# A Minibinder at the Surface of CadC

We begin with an 87-residue helical minibinder that lay across helices, strands and loops of its target, CadC, a cadmium resistance transcriptional regulatory protein from Eubacteriales.

The target sequence: MTSPDYHHRICETPCHPPERLNELRRAIERTDGVTPIFKALADETRVKIIYALLQEPDLCVCDVAAITSLTAAAASHHLRLLKNMGLARSRREGKSVHYSLNDEHVRLILEKALEHSAHLRA

The starting design: GEEEEVERRLEKIAEVVEKVDPRLAAAFLNFTDDPEIEREIVNAFWDMLNGKKTAEEVIEVGNELLEEEDDREIVREAAEAVKKVLQ

This is the structural model for those sequences.
């Protein structure tokens, strides 16, 4: 740290050496692109829809609407958001529109969140 | 942007269709994966809501743009549902 005013906004004396901070600066780039997944999960209705699709891997829009007490249009809104985020896919058979999760990686995230939530209530 | 406006219009049209048939509304929200076809047909329905097109004109747009009979049928039924609500 040869220039104490280099970052005069907040902190001038970091606790860790520059080499370690540069390693961390590079390491945090791994989080690029992850935020949409958390935005998808940050809606109570969408969390319920995702959980239902983990339990029953192929649900039609009307099934989802019935499970969540939504209109078909409202259920489709949430499902289309999941599709646009790359988390789900759709298939149409006549008037029946079916959704599935693209993969189950979201299962681990949701399962750990549920475990944590139960721990906080205990 | 233009894509967000098309999505907003699509959802509003589907809400009108849902007053007649919720299953049809869900199918209408998923009638094509082609964004250009979606935009053209959504704009035709929007013109219908604004009194600029008849249901028959919207059906003709669907028949010209969609190759699958099942897809054309969904557009036809949606146009008839919108007509019913507007009367």

All structures and effects on binding here were computed, not measured, and may be mistaken.

From the binder's first helix, Glu7 formed a salt bridge with CadC's Arg80, Glu11 hydrogen-bonded to its His77, and Glu18 to the backbone of its Ala72 and Ala73. The second helix set Ala26 against the target's Val61, Leu29 against its Ala73 and Ser76, and Asn30 among its strand residues Arg92, Val97 and Tyr99. Further along, the binder's acidic Asp33, Glu38, Asp71 and Glu77 paired with CadC's Lys83, Arg80, Arg92 and Lys95, respectively.

## CadC's Gly94 loop and Ser76 helix

The first design carried D70E, in the binder's fifth helix, and was expected to leave affinity about the same. Asp70 had only grazed the target's Arg92, while the longer glutamate reached a hydrogen bond with the backbone of the target's Gly94. That bond brought no evident advantage, and the starting design remained the running best.

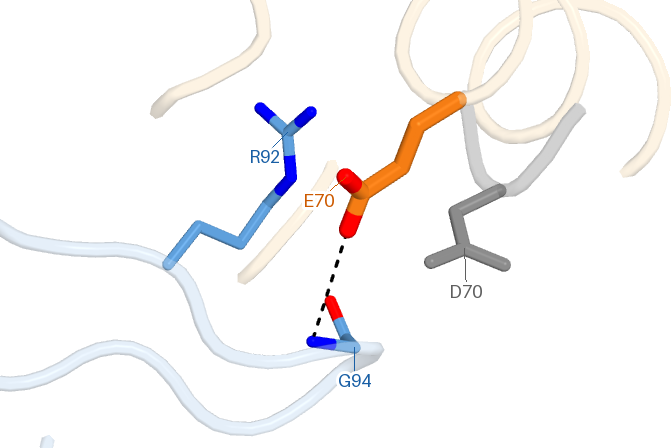
D70E beside CadC's Arg92 and Gly94, with the old side chain gray, the new one orange and target residues blue. In every panel, a dashed line is a polar contact in that particular model; some don't hold up in repeat predictions, and the text doesn't count them.

L29Q, in the second helix, was expected to enhance affinity greatly. Leucine had rested on CadC's Ala73 and Ser76, with its backbone hydrogen-bonded to Arg80. Glutamine kept all this and added hydrogen bonds to Ser76 and the backbone of Ala73, while the binder's Glu7 and Leu10 settled against Arg80. A longer, unbranched side chain probably fitted this surface better, and its amide could use polar partners that leucine could not. This design became the running best.

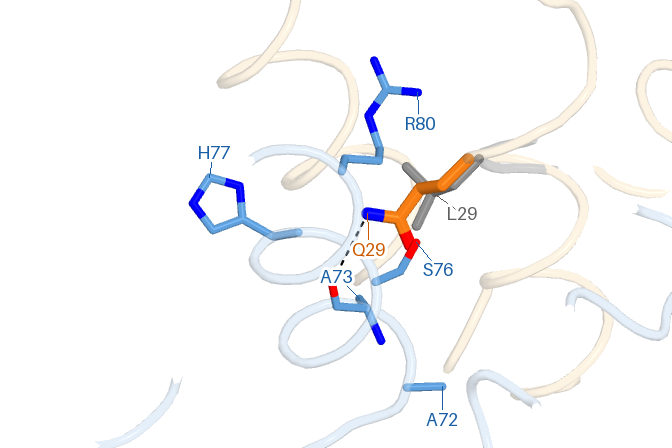
L29Q with CadC's Ala73, Ser76, His77 and Arg80.

## The basic patches around Lys95, Lys83 and Arg92

D21R, in the loop after the binder's first helix, was expected to reduce affinity. Aspartate had formed a salt bridge with the target's Lys95, and arginine put a positive charge beside that same lysine. The binder's Arg23 also lost its contact there. Exchanging attraction for repulsion was the likely cost, and Asp21 stayed.

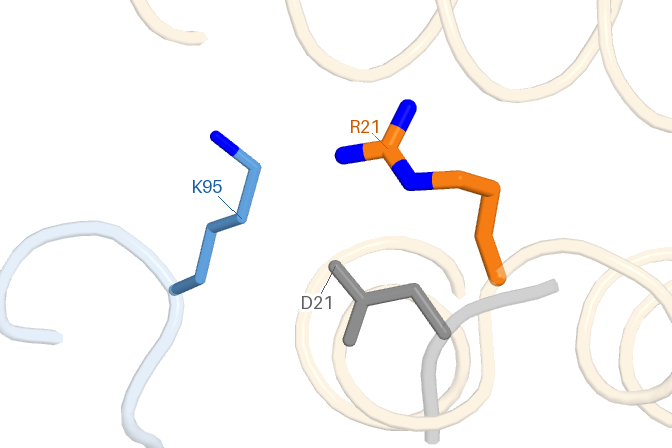
D21R next to CadC's Lys95.

With D33W, in the loop after the second helix, little change in affinity was expected. The salt bridge to CadC's Lys83 gave way to an indole ring lying against its Arg80 and Lys83. Elsewhere, binder Arg23 left target Lys95, and binder Asn30 lost a backbone hydrogen bond to target Arg92. The new packing may have roughly repaid these losses, but the substitution was not kept.

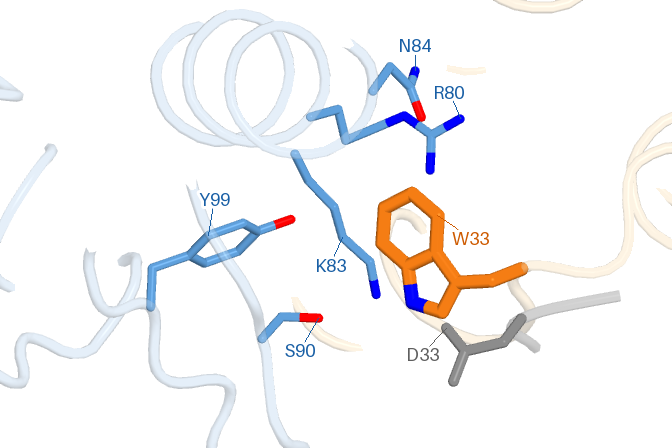
D33W among CadC's Arg80, Lys83, Asn84, Ser90 and Tyr99.

The fifth-helix substitution D71E left predicted affinity essentially unchanged. Asp71 had made a salt bridge with the target's Arg92, which glutamate only brushed. However, the binder's neighbouring Asp70 took over the pairing, and its Phe31 and Ile74 also engaged that arginine, perhaps in compensation. The running best stood.

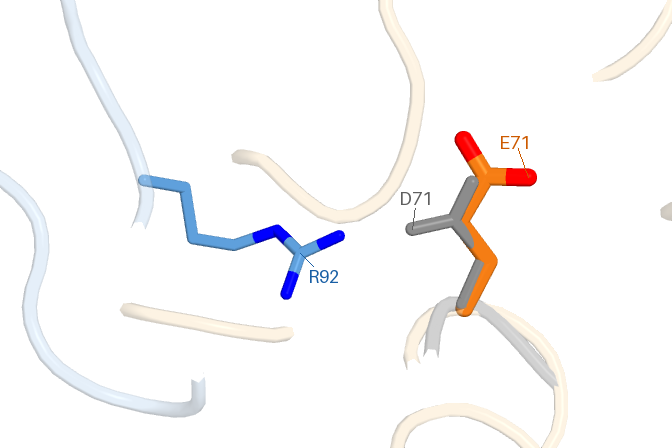
D71E beside CadC's Arg92.

At the same position, D71I was also expected to make little difference to affinity. Isoleucine leaned on the target's Arg92 in place of the salt bridge, while other contacts shifted, including the binder's Arg23 and Leu24 leaving CadC's Lys95. Together, these designs suggested that a salt bridge from position 71 was dispensable, though Asp71 was retained.

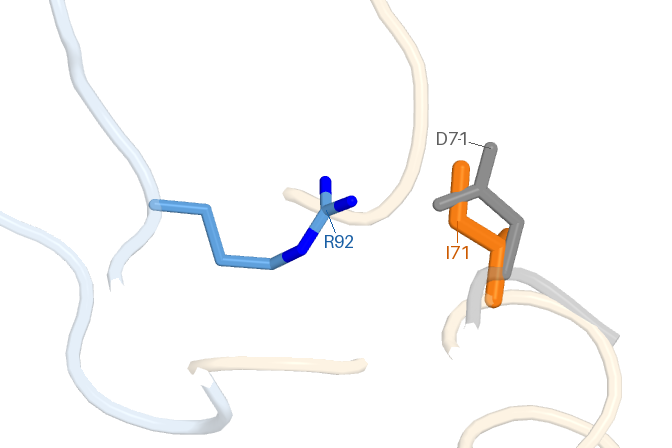
D71I beside CadC's Arg92.

## The rim near Ala73 and the strand surface

For E15S, in the first helix, expected affinity stayed about where it was. Both glutamate and serine merely skimmed the target's Ala73, so there was apparently little to lose by shortening the side chain and removing its charge. Serine was not carried forward.

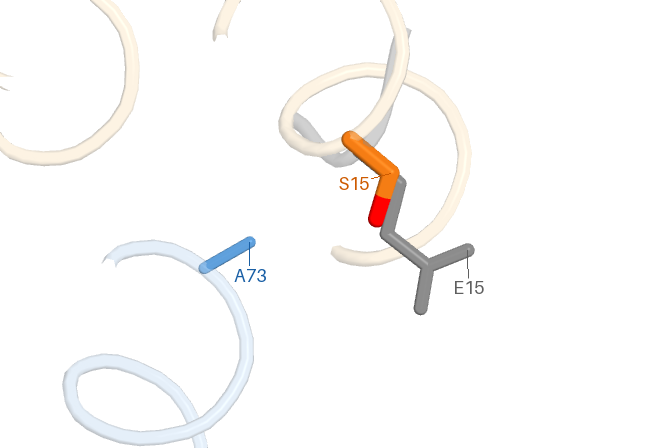
E15S near CadC's Ala73.

F31L, just past the second helix, was expected to enhance affinity. Its own contacts did not explain why, since phenylalanine and leucine alike scarcely reached the target's Arg92. Elsewhere, binder Asn30 gained packing against target Tyr99, and binder Glu7 a hydrogen bond to target His77, although the latter had also appeared in neutral designs. The smaller residue may have let its neighbour settle onto the strands. F31L joined L29Q in the running best.

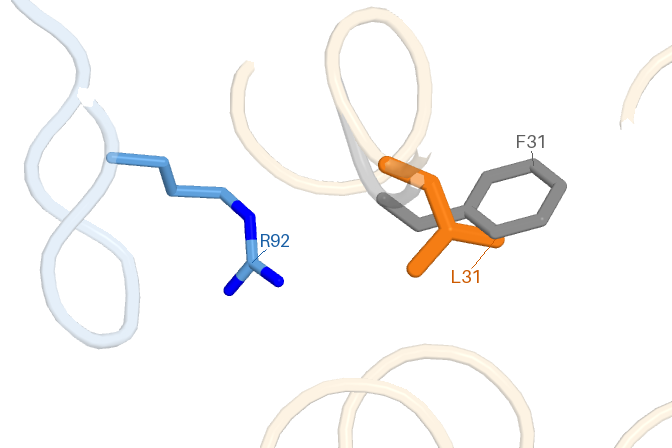
F31L near CadC's Arg92.

Next door, N30R was expected to reduce affinity sharply. Asparagine had nestled against CadC's Val97 and Tyr99 and hydrogen-bonded to the tyrosine. With arginine, the binder could not be placed reliably on the target, so we have no new contacts to read. A long, positive side chain plausibly did not suit a close-fitting site flanked by basic residues. Asn30 stayed.

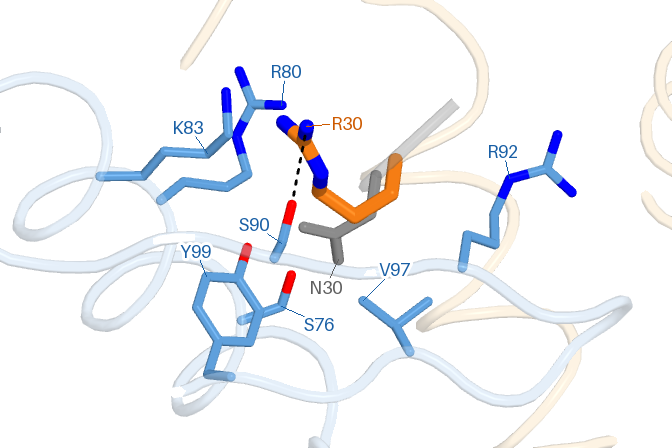
N30R with surrounding CadC residues, including Arg80, Arg92, Val97 and Tyr99.

D33N was expected to have no appreciable effect on affinity. The loop's salt bridge with the target's Lys83 became a hydrogen bond to the same residue. As with tryptophan, the negative charge here seemed replaceable when another contact took its place. The running best was unchanged.

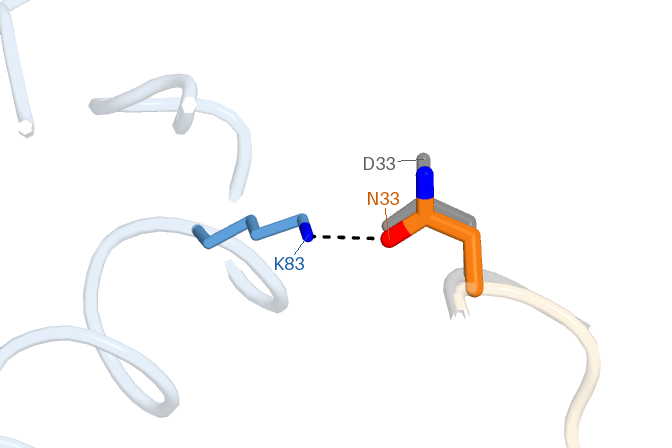
D33N beside CadC's Lys83.

## The helical face from Ala72 to Lys83

A design combining E15I and E18W, both in the first helix, was expected to reduce affinity by a wide margin. Position 15 remained at the fringe of CadC's Ala73. Glu18 had lain against the target's Thr71 and Ala72 and hydrogen-bonded to the backbone of Ala72 and Ala73, at the start of a helix, where exposed amide groups suit a carboxylate. Tryptophan spread over the target's Val61, Ala72, Ala73 and Ser76 without those bonds, and the binder's Gln29 lost its hold on Ala73. That made E18W the likelier cause, although it was not tested alone. Neither substitution was kept.

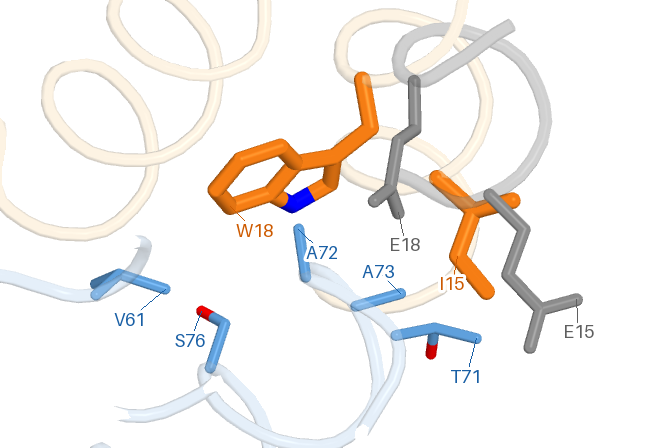
E18W and E15I with CadC's Val61, Thr71, Ala72, Ala73 and Ser76.

Pairing E7N in the first helix with L24E in the second was expected to reduce affinity. Glu7 had hydrogen-bonded to CadC's His77 and formed a salt bridge with its Arg80, whereas the shorter, neutral asparagine offered only a hydrogen bond to Arg80. Glu24 preserved leucine's contact with the target's Lys95 and added a salt bridge, but the binder's Ala27 slipped off that lysine. The losses may have outweighed the new charge pair, and the design was set aside.

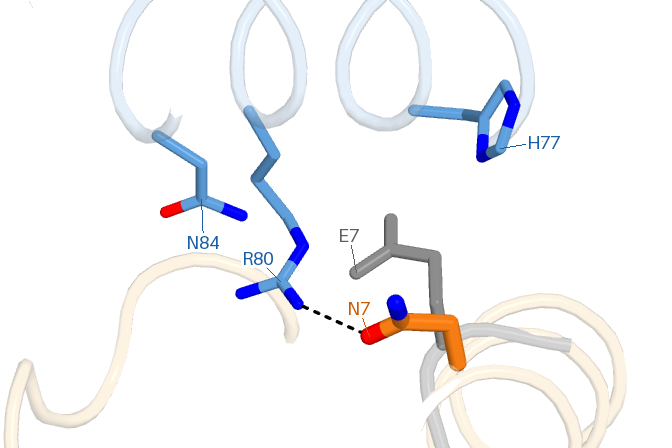
E7N with CadC's His77, Arg80 and Asn84.

Reduced affinity was also expected from R23T together with D33Y. In the second helix, threonine still touched the target's Lys95, as arginine had. In the loop, tyrosine traded the salt bridge with CadC's Lys83 for packing against it and hydrogen bonds to CadC's Ser90. Meanwhile, Lys95 lost its salt bridge with the binder's Asp21 and its contact with the binder's Leu24. That loosening could explain the result, but neither substitution could be singled out, and both were dropped.

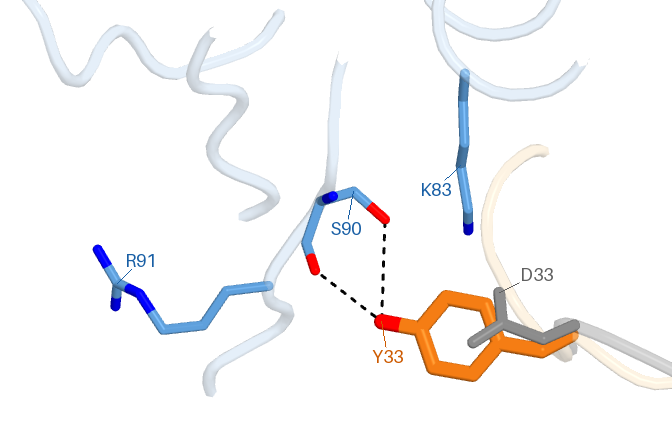
D33Y with CadC's Lys83, Ser90 and Arg91.

## The surfaces at Val61 and His77

A26Q and E77L, in the second and fifth helices, were together expected to reduce affinity severely. The binder's small Ala26 had sat against CadC's Val61, and its Glu77 had paired with CadC's Lys95. No dependable arrangement of the complex emerged for this design. Crowding at position 26, the missing charge at position 77, or both might have been responsible. The running best stayed as it was.

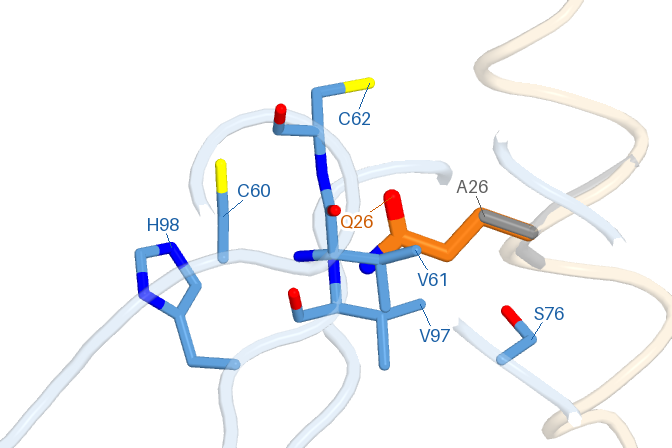
A26Q, laid onto the earlier design's pose, with CadC residues including Val61, Cys62, Ser76 and Val97.

The combination of E11L and Q29M was expected to enhance affinity. In the first helix, leucine covered the target's Ala73 and His77 as glutamate had, but without a charge. In the second, methionine gave up glutamine's hydrogen bond to the Ala73 backbone, kept its own backbone bond to CadC's Arg80, and extended the packing from Ala73 and Ser76 to His77 and Arg80. This stretch of the target apparently welcomed well-fitted nonpolar side chains, although the share of each substitution was unknown. Both entered the running best, alongside F31L.

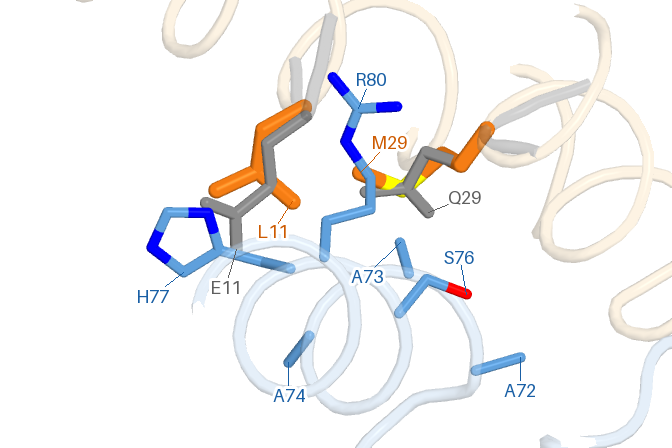
Q29M and E11L with CadC's Ala73, Ser76, His77 and Arg80.

## The target loops at Lys95 and Thr71

I74Q, in the fifth helix, was expected to reduce affinity. Isoleucine had made only glancing contact with CadC's Arg92, Gly94 and Lys95, and glutamine just grazed Arg92. The larger change was indirect, as the binder's Asp21, Leu24 and Ala27 all lost their contacts with Lys95. Isoleucine may have helped to position the residues that cradled this lysine, and it was retained.

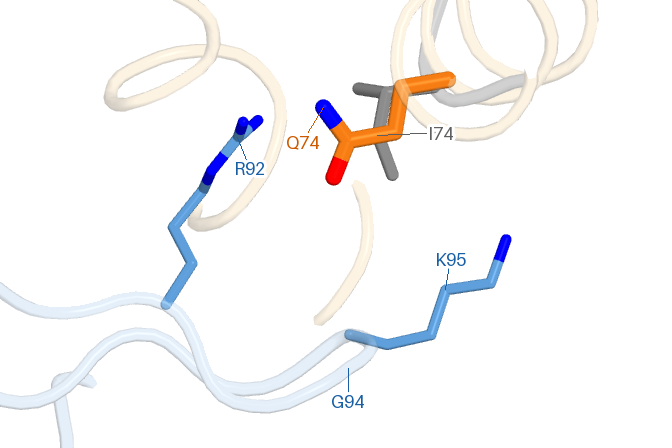
I74Q near CadC's Arg92, Gly94 and Lys95.

With L10P and E18Q in the first helix, affinity was expected to fall. Leu10 had rested on the target's Arg80, while proline made no lasting contact. Gln18 kept the backbone hydrogen bonds to CadC's Ala72 and Ala73 but lacked glutamate's charge and its packing against Ala72. Binder Glu7 also lost its hydrogen bond to target His77, and binder Met29 its contact with Ala73. Proline might have distorted the helix, and a neutral amide might have suited position 18 less well, but the two effects could not be separated. Neither substitution was adopted.

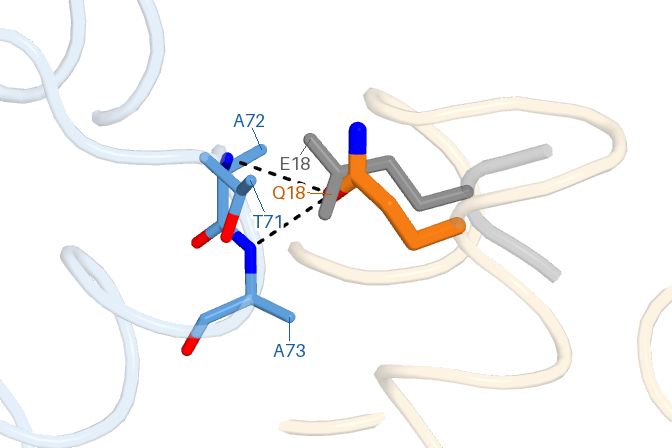
E18Q with CadC's Thr71, Ala72 and Ala73.

## The interface as a whole

The best design overall differed from the start by E11L, L29M and F31L. Together these were expected to enhance affinity greatly, and the interface was modelled with confidence.

Its sequence: GEEEEVERRLLKIAEVVEKVDPRLAAAFMNLTDDPEIEREIVNAFWDMLNGKKTAEEVIEVGNELLEEEDDREIVREAAEAVKKVLQ

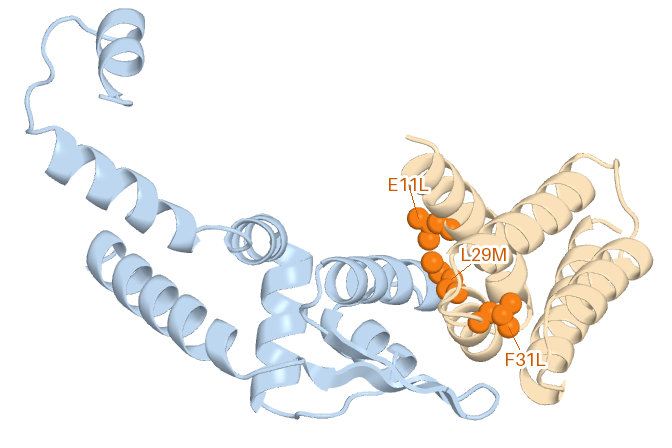
The whole final complex, with CadC pale blue, the binder pale orange and the side chains that differ from the start as orange spheres.

So what did CadC want from a binder? The predictions favored a long, unbranched side chain at binder position 29, lying along the target helix from Ala73 to Arg80. Glutamine far outdid leucine there, and methionine did better again when accompanied by Leu11. On the target's strands they favored the compact, hydrogen-bonding Asn30, followed by leucine rather than phenylalanine at position 31.

Around that centre, the favored designs kept acidic residues where the target offered partners: Glu7 for Arg80, Glu18 for the backbone of Ala72 and Ala73, and Asp21 and Glu77 for Lys95. They also kept the binder's small Ala26 and its nonpolar Leu10 and Ile74. Of these, only Asp21 and Ile74 were tested alone. Binder positions 15, 33, 70 and 71 tolerated the single substitutions tried.

The predictions argued against a positive charge at position 21, arginine at position 30 and a polar replacement for Ile74. More tentatively, they argued against bulk at positions 18 and 26 and proline in the first helix. Above all, they favored improving the fit along CadC's helix while preserving the binder's salt bridge from Asp21 to the target's Lys95.